# Fitting a minibinder to the strand edge of a YbaK/EbsC protein

An exposed strand poses an awkward chemical problem. Its backbone can hydrogen-bond to a partner, but water offers the same bonds, so a binder must also suit the oily and charged side chains nearby. Here that surface belongs to a YbaK/EbsC family protein, and the binder has 66 residues.

Target: MNLAAFLVSHKIYFEFLEKRSTHHAQEAALATGLDLSQIVKSIVFLDQESKPLLAVVQGDRNVSRHKLERCSGSKSVRVAAADIAEQVTGYPTGGIPPVGLKKKLPVFIDEGVMRQEYVWCGGGARTKLVRLKTEDIARLSDATVCDISIIDQ

Starting binder: MKTMRLPLIEILQVPRKNKKGEEVTNFLVKYRDENGEIREREFAGVRAIVKPNGELILIPSKEAQQ

This is the structural model for those sequences.
């Protein structure tokens, strides 16, 4: 999968930032000096039938499984293993963007993400972040926007 | 390098290994020069900004600066 090619084909603003390789949003924030709340996590879940769905939340929050189940209509959800997430999305974990994925899957974006005009996302590699308009993320991913996050305990 | 502004035709992320053997991704950029010829150039360690009008701005990162 080639995120940059996808983004340019849609004629939107985007900005790539290079950083050292990181796996987690907290590390990415430290590597770049960005506020953790401005970085979003794209997390692959599997429903009760092992079908994938994507949850997008701010880096300083976690996905609430119960809220995601309610929003998606799933009986249960669980976090996909790294190899499954990479197979489904076509990107390494720690670099998964919310758009331009290998397989089409339902996308759920937390309301807190949409309160920002721009966010930094996985940039298709563990060494990159991409800055996107949240409106473009929701439109290009055909996302459902709902309350799916909880403050990290 | 200095900040570059290019009329973008295509940009791709390409997998490479840096001089330490680590996996990284570079940008392979195609643009049309002032003579109408298609040019292709690869960039490593840059901040890349693309505007909806097709302008690409490449800014050297501190890690890539000389």
């Amino acid at each position: 999968m080639n995120l940059a090619a996808f983004l340019v084909s849609h004629k939107i603003y985007f900005e790539f930032l290079e950083k050292r390789s990181t796996h987690h949003a907290q590390e990415a924030a430290l590597a770049t000096g960005l506020d953790l709340s401005q970085i979003v996590k794209s997390i692959v879940f599997l429903d009760q039938e092992s079908k994938p769905l994507l949850a997008v939340v701010q880096g300083d929050r976690n996905v609430s499984r119960h809220k995601l189940e309610r929003c998606s209509g799933s009986k249960s959800v669980r976090v996909a293993a790294a190899d499954i997430a990479e197979q489904v999305t076509g990107y390494p974990t720690g670099g998964i963007p919310p758009v331009g994925l290998k397989k089409k899957l339902p996308v759920f974006i937390d309301e807190g993400v949409m309160r920002q005009e721009y966010v930094w996302c996985g940039g298709g590699a563990r060494t990159k972040l991409v800055r996107l308009k949240t409106e473009d993320i929701a439109r290009l991913s055909d996302a459902t926007v709902c309350d799916i996050s909880i403050i990290d305990q | 390098m200095k900040t570059m502004r290019l009329p973008l035709i295509e940009i791709l992320q390409v997998p490479r290994k840096n001089k330490k053997g680590e996996e990284v991704t570079n940008f392979l950029v195609k643009y049309r020069d002032e003579n109408g010829e298609i040019r292709e150039r690869e960039f490593a360690g840059v901040r890349a900004i693309v505007k909806p009008n097709g302008e690409l701005i490449l800014i050297p990162s501190k890690e890539a600066q000389q």

Every structure and binding outcome below is predicted by computer, and none is measured. A script picks the edits, all in the binder. Each variant is built from and compared with the template, the best design so far.

## The paired strand and its flanks

Q: Binder Gln13 hydrogen-bonds to target Asn2, Ala4 and Gly123 and rests against Phe16, while binder Ala48 pairs backbones with that phenylalanine. In which direction do glutamine 13 to histidine and alanine 48 to glycine push predicted binding?

A: Steeply downward, and no reliable complex emerges. Histidine may miss glutamine's partners, and glycine may loosen the strand, but their effects cannot be separated.

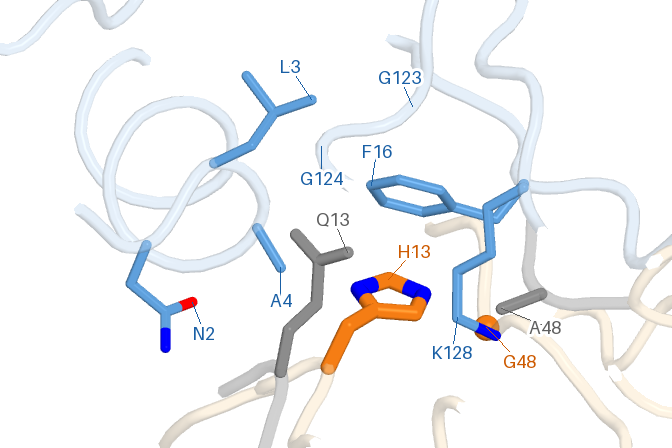
Glutamine 13 to histidine and alanine 48 to glycine, overlaid on the earlier pose near target Ala4, Phe16 and Gly123, with old side chains gray, new ones orange and target residues blue. Throughout, dashed lines are the polar contacts of just the one model drawn; a bond that most other predictions lack is treated as absent in the text.

Q: Binder Leu8 touches target Val8, and binder Arg47 forms a salt bridge with target Glu15. With leucine 8 to phenylalanine and arginine 47 to isoleucine, does the variant retain less predicted affinity?

A: No, it retains about the same, and the template stays. Both new residues touch the old partners, though the salt bridge goes and binder Pro52 leaves target Ile12. The charge pair seems dispensable here, perhaps because water weakens it.

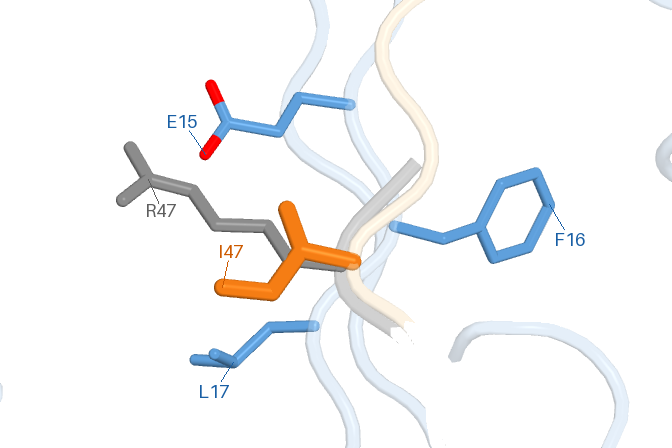
Arginine 47 to isoleucine beside target Glu15, Phe16 and Leu17.

Q: Binder Leu12 lies against target Asn2. Can leucine 12 to serine out-bind the template in the prediction?

A: No, it falls short. Serine only grazes target Asn2, Ala4 and Ala5, suggesting that leucine's bulk provides useful cover.

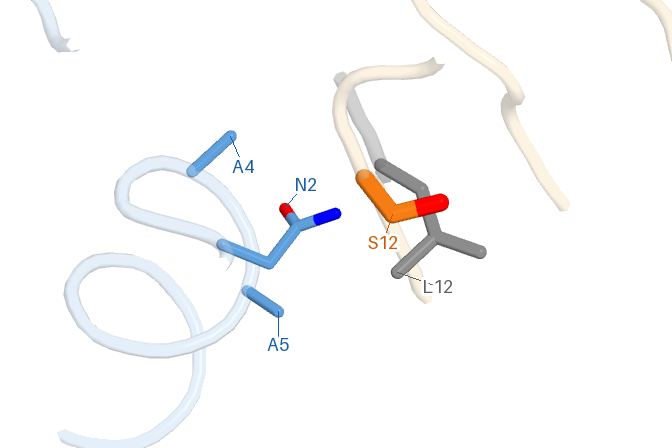
Leucine 12 to serine near target Asn2, Ala4 and Ala5.

Q: Binder Phe27 meets target Phe16 and Lys128, and binder Ala48 bonds to that phenylalanine's backbone. Which way do phenylalanine 27 to serine and alanine 48 to methionine move modelled binding?

A: Far downward, with no dependable placement. Losing the ring could uncover an oily patch, or methionine could crowd it.

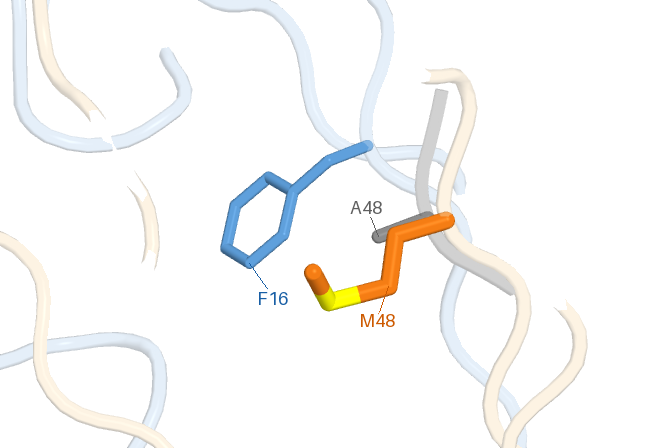
Alanine 48 to methionine beside target Phe16.

Q: Binder Arg47 pairs with target Glu15, and binder Pro52 sits against target Ile12 and Tyr13. Do arginine 47 to histidine and proline 52 to phenylalanine leave less predicted affinity?

A: Yes, much less, and the binding arrangement becomes uncertain. Arginine has proved replaceable once, so suspicion leans toward the loss of proline's rigid ring, though histidine could also be responsible.

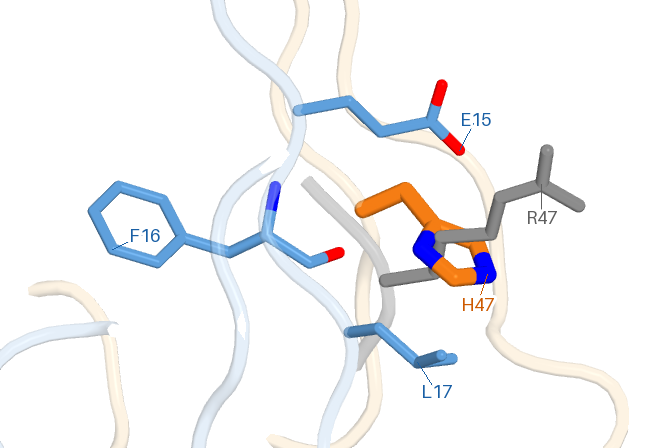
Arginine 47 to histidine near target Glu15, Phe16 and Leu17.

Q: Binder Val46 makes only glancing contact with target Phe16 and Glu18. Is valine 46 to threonine predicted to out-bind the template?

A: No, it falls far short and cannot be placed reliably. Such faint contacts do not explain this. Threonine resembles valine in shape, so its hydroxyl may disturb the binder's own packing.

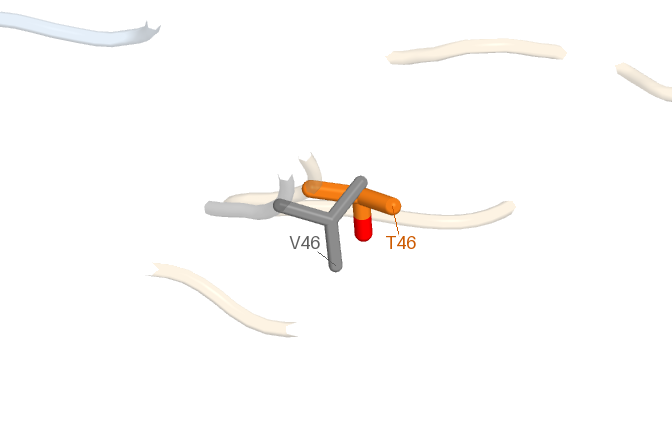
Valine 46 to threonine, with no target residue close enough to draw.

## The target's first helix and the strand beside it

Q: Binder Leu12 covers target Asn2, and binder Pro52 touches target Ile12 and Tyr13. Where do leucine 12 to histidine and proline 52 to valine send predicted binding?

A: Sharply downward. Histidine merely brushes target Asn2 and Ala5, while valine keeps Tyr13 but loses Ile12. Thinner contact at either position may contribute.

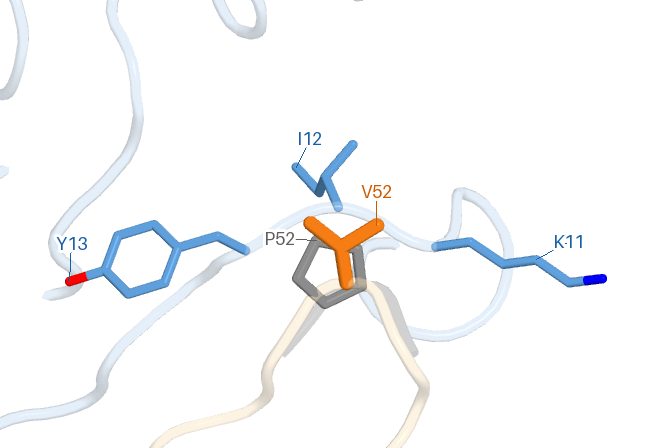
Proline 52 to valine near target Lys11, Ile12 and Tyr13.

Q: Binder Gln13 bonds to target Asn2, Ala4 and Gly123, and binder Ala48 to target Phe16. Does modelled affinity drop with glutamine 13 to tyrosine and alanine 48 to proline?

A: Yes, greatly, and no convincing complex forms. Proline lacks the backbone hydrogen used in strand pairing, and tyrosine may be too large for glutamine's niche. Either could suffice.

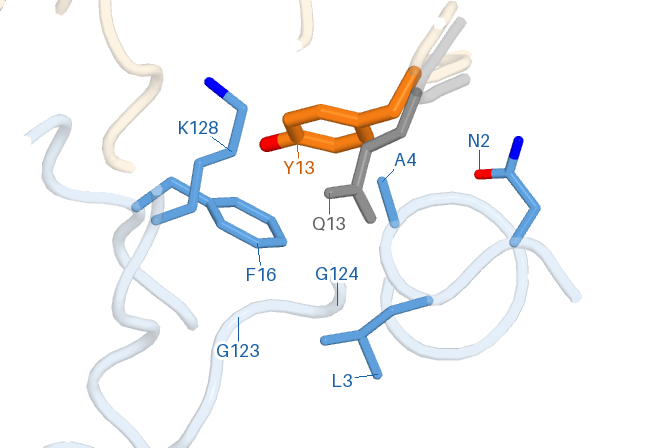
Glutamine 13 to tyrosine, overlaid on the earlier pose near target Ala4, Phe16 and Gly123.

Q: Binder Ile49 leans on target Glu15. Can isoleucine 49 to leucine beat the template's predicted binding?

A: No, it trails badly, leaving its position on the target unresolved. Isoleucine branches next to the backbone, which favors strands, so moving that branch may unsettle the pairing.

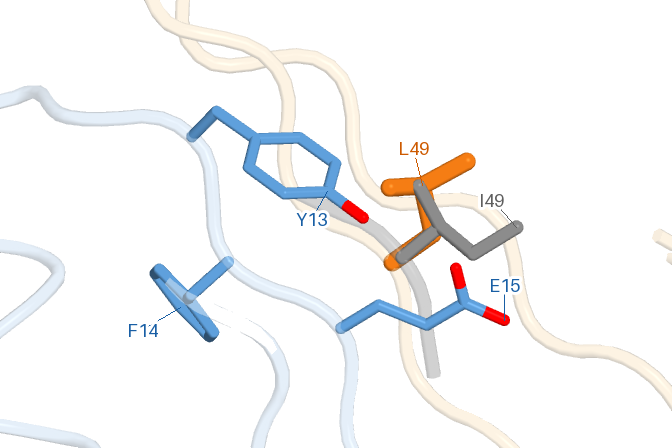
Isoleucine 49 to leucine beside target Tyr13, Phe14 and Glu15.

## The Thr127 rim and the aromatic patch

Q: Binder Glu23 just skims target Thr127. In which direction does glutamate 23 to aspartate push computed binding?

A: Upward, and this variant becomes the template. Aspartate keeps the charge on a shorter side chain and touches the threonine just as lightly, so the contacts leave the gain unexplained.

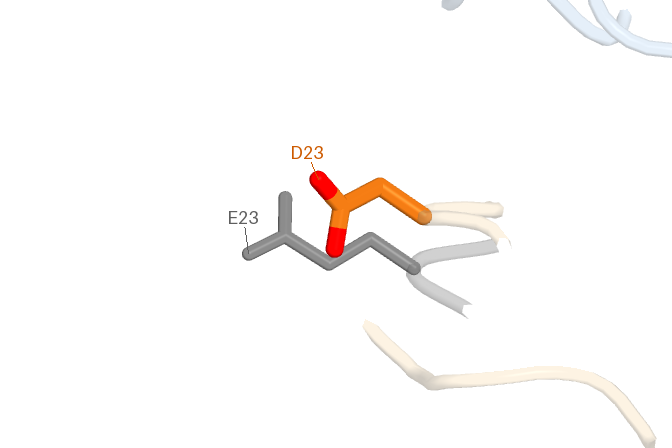
Glutamate 23 to aspartate, with no target residue near enough to show.

Q: Binder Ala48 meets target Phe16 through its backbone. Does alanine 48 to valine retain less predicted affinity?

A: No, about the same, so alanine stays. Valine preserves the pairing and adds contact with the phenylalanine, but binder Arg47 stops resting against target Glu15. The changes may cancel.

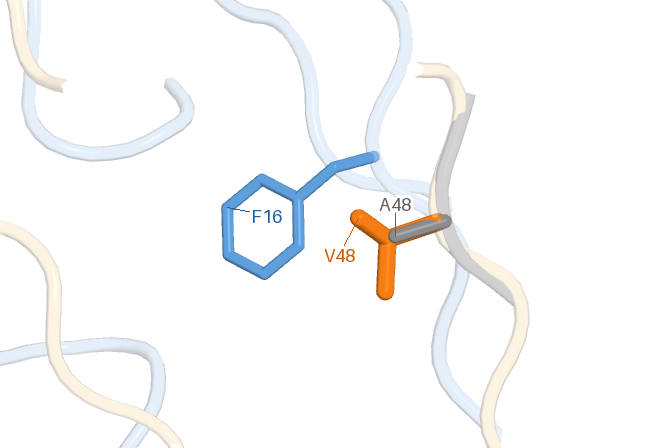
Alanine 48 to valine beside target Phe16.

Q: Binder Asp23 grazes target Thr127, and binder Pro52 contacts target Ile12 and Tyr13. Can aspartate 23 to histidine with proline 52 to isoleucine out-bind the template in the model?

A: No, it falls well short, without a trustworthy complex. Every variant replacing this proline fares badly, hinting that it shapes the loop, but each also carries another edit.

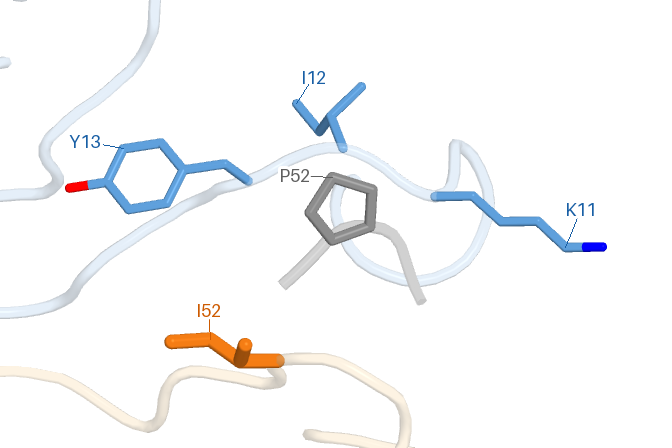
Proline 52 to isoleucine, overlaid on the earlier pose near target Lys11, Ile12 and Tyr13.

Q: Binder Ile11 touches target Ala4 and Val8 and pairs backbones with Ala5, while binder Lys51 scarcely reaches target Ile12. Which way do isoleucine 11 to leucine and lysine 51 to tyrosine shift predicted binding?

A: Upward, and both edits enter the template. Leucine keeps the old contacts and adds target Phe14, while tyrosine settles against target Tyr13. Broader hydrophobic contact is a plausible reason, but neither edit can claim the credit alone.

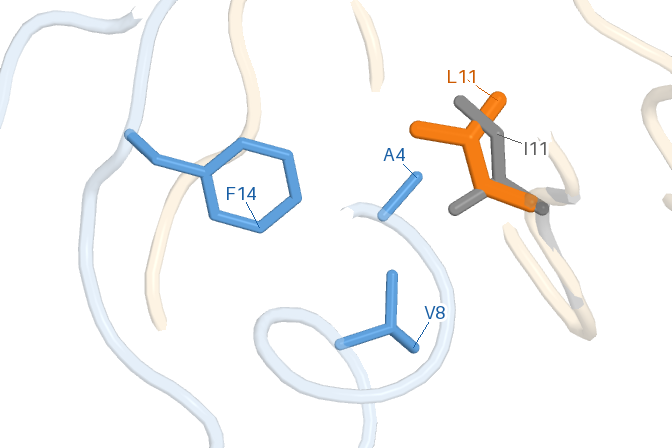
Isoleucine 11 to leucine among target Ala4, Val8 and Phe14.

Q: Binder Phe27 nestles against target Phe16 and Lys128. Does phenylalanine 27 to tyrosine hold less computed affinity?

A: Yes, far less. The ring keeps both partners, while binder Arg47 shifts its packing from target Glu15 to Leu17. The contacts reveal little, but the added hydroxyl may be cramped or costly to strip of water.

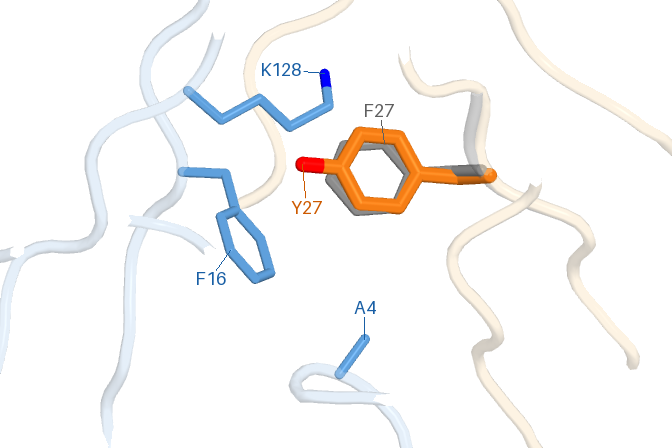
Phenylalanine 27 to tyrosine near target Ala4, Phe16 and Lys128.

## Side chains at the strand's periphery

Q: Binder Val24 rests on target Thr127. Is valine 24 to serine expected to out-bind the template?

A: Yes, and it becomes the new template. Serine keeps the contact and hydrogen-bonds to the threonine. Binder Glu22 also gains a hydrogen bond to the backbone of target Ser21, and binder Thr25 gains one to target Lys128. A small hydroxyl group probably lets this polar rim fit more closely.

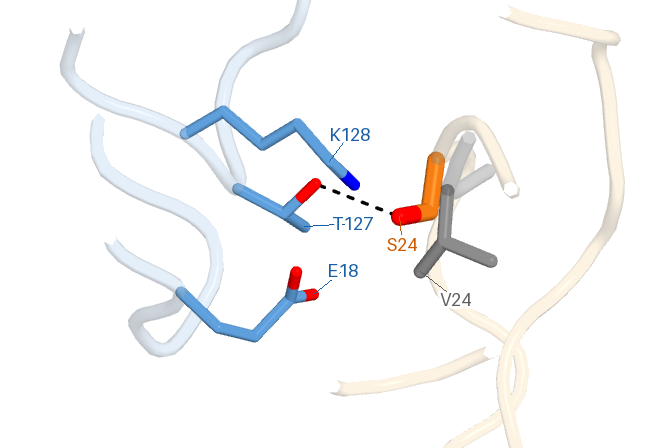
Valine 24 to serine near target Glu18, Thr127 and Lys128.

Q: Binder Gln13 bonds through its backbone to target Asn2, and through its side chain to the backbones of Ala4 and Gly123. It also touches target Phe16. Where does glutamine 13 to serine take predicted binding?

A: Downward. Only the bond to target Asn2 survives, probably because serine is too short to reach the rest. Together with the histidine and tyrosine variants, this suggests that glutamine's length and amide both matter.

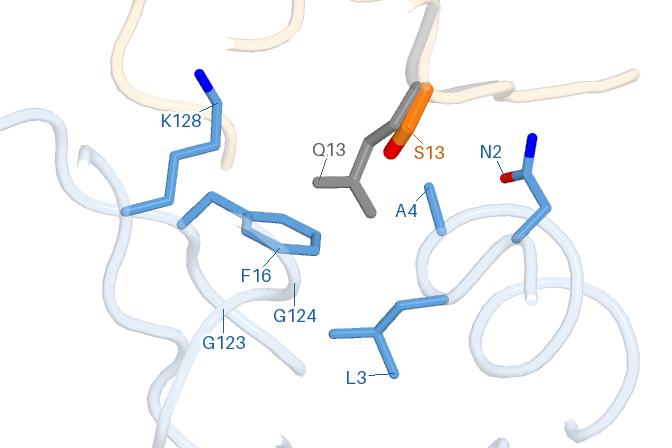
Glutamine 13 to serine near target Asn2, Ala4, Phe16 and Gly123.

Q: Binder Tyr51 lies against target Tyr13. Does tyrosine 51 to phenylalanine retain less modelled affinity?

A: No, roughly the same, and tyrosine stays. Phenylalanine leaves target Tyr13 and only brushes Ile12, so neither the hydroxyl nor that aromatic contact appears essential.

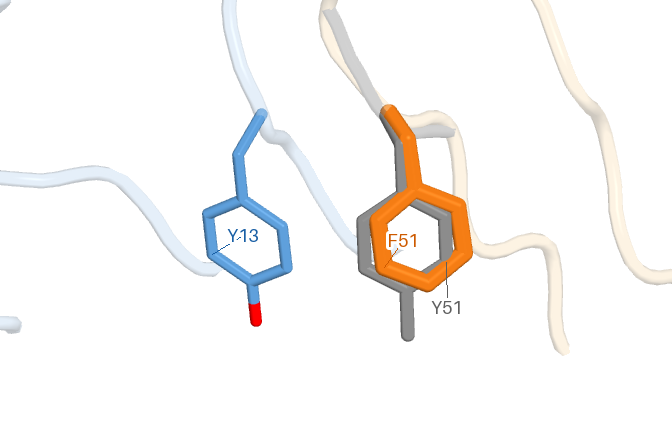
Tyrosine 51 to phenylalanine beside target Tyr13.

## The whole interface

The best design carries isoleucine 11 to leucine, glutamate 23 to aspartate, valine 24 to serine and lysine 51 to tyrosine. It is predicted to bind far better than the starting binder, with a confidently modelled interface.

Final binder: MKTMRLPLIELLQVPRKNKKGEDSTNFLVKYRDENGEIREREFAGVRAIVYPNGELILIPSKEAQQ

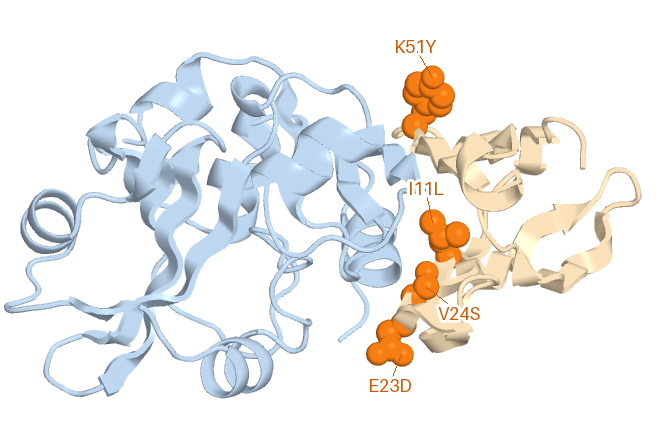
The final complex, with the target pale blue, the binder pale orange and the changed side chains as orange spheres.

The predictions favor a binder strand that pairs with target Phe14 and Phe16 through binder Val50 and an alanine or valine at 48, supported by Val46 and Ile49. Around it, they favor binder Gln13 reaching the target's backbone, Leu12 covering target Asn2, and Phe27 against target Phe16 and Lys128. At the polar rim, they prefer binder Asp23 and Ser24, the latter bonding to target Thr127.

Binder Leu11 with an aromatic residue at 51 is favored as a pair, and Pro52 looks worth keeping, though it is never tested alone. The salt bridge from binder Arg47 appears optional. The predictions argue against shrinking binder positions 12 or 13, adding a hydroxyl at 27 or 46, and moving the branch at 49, however conservative some of those edits look.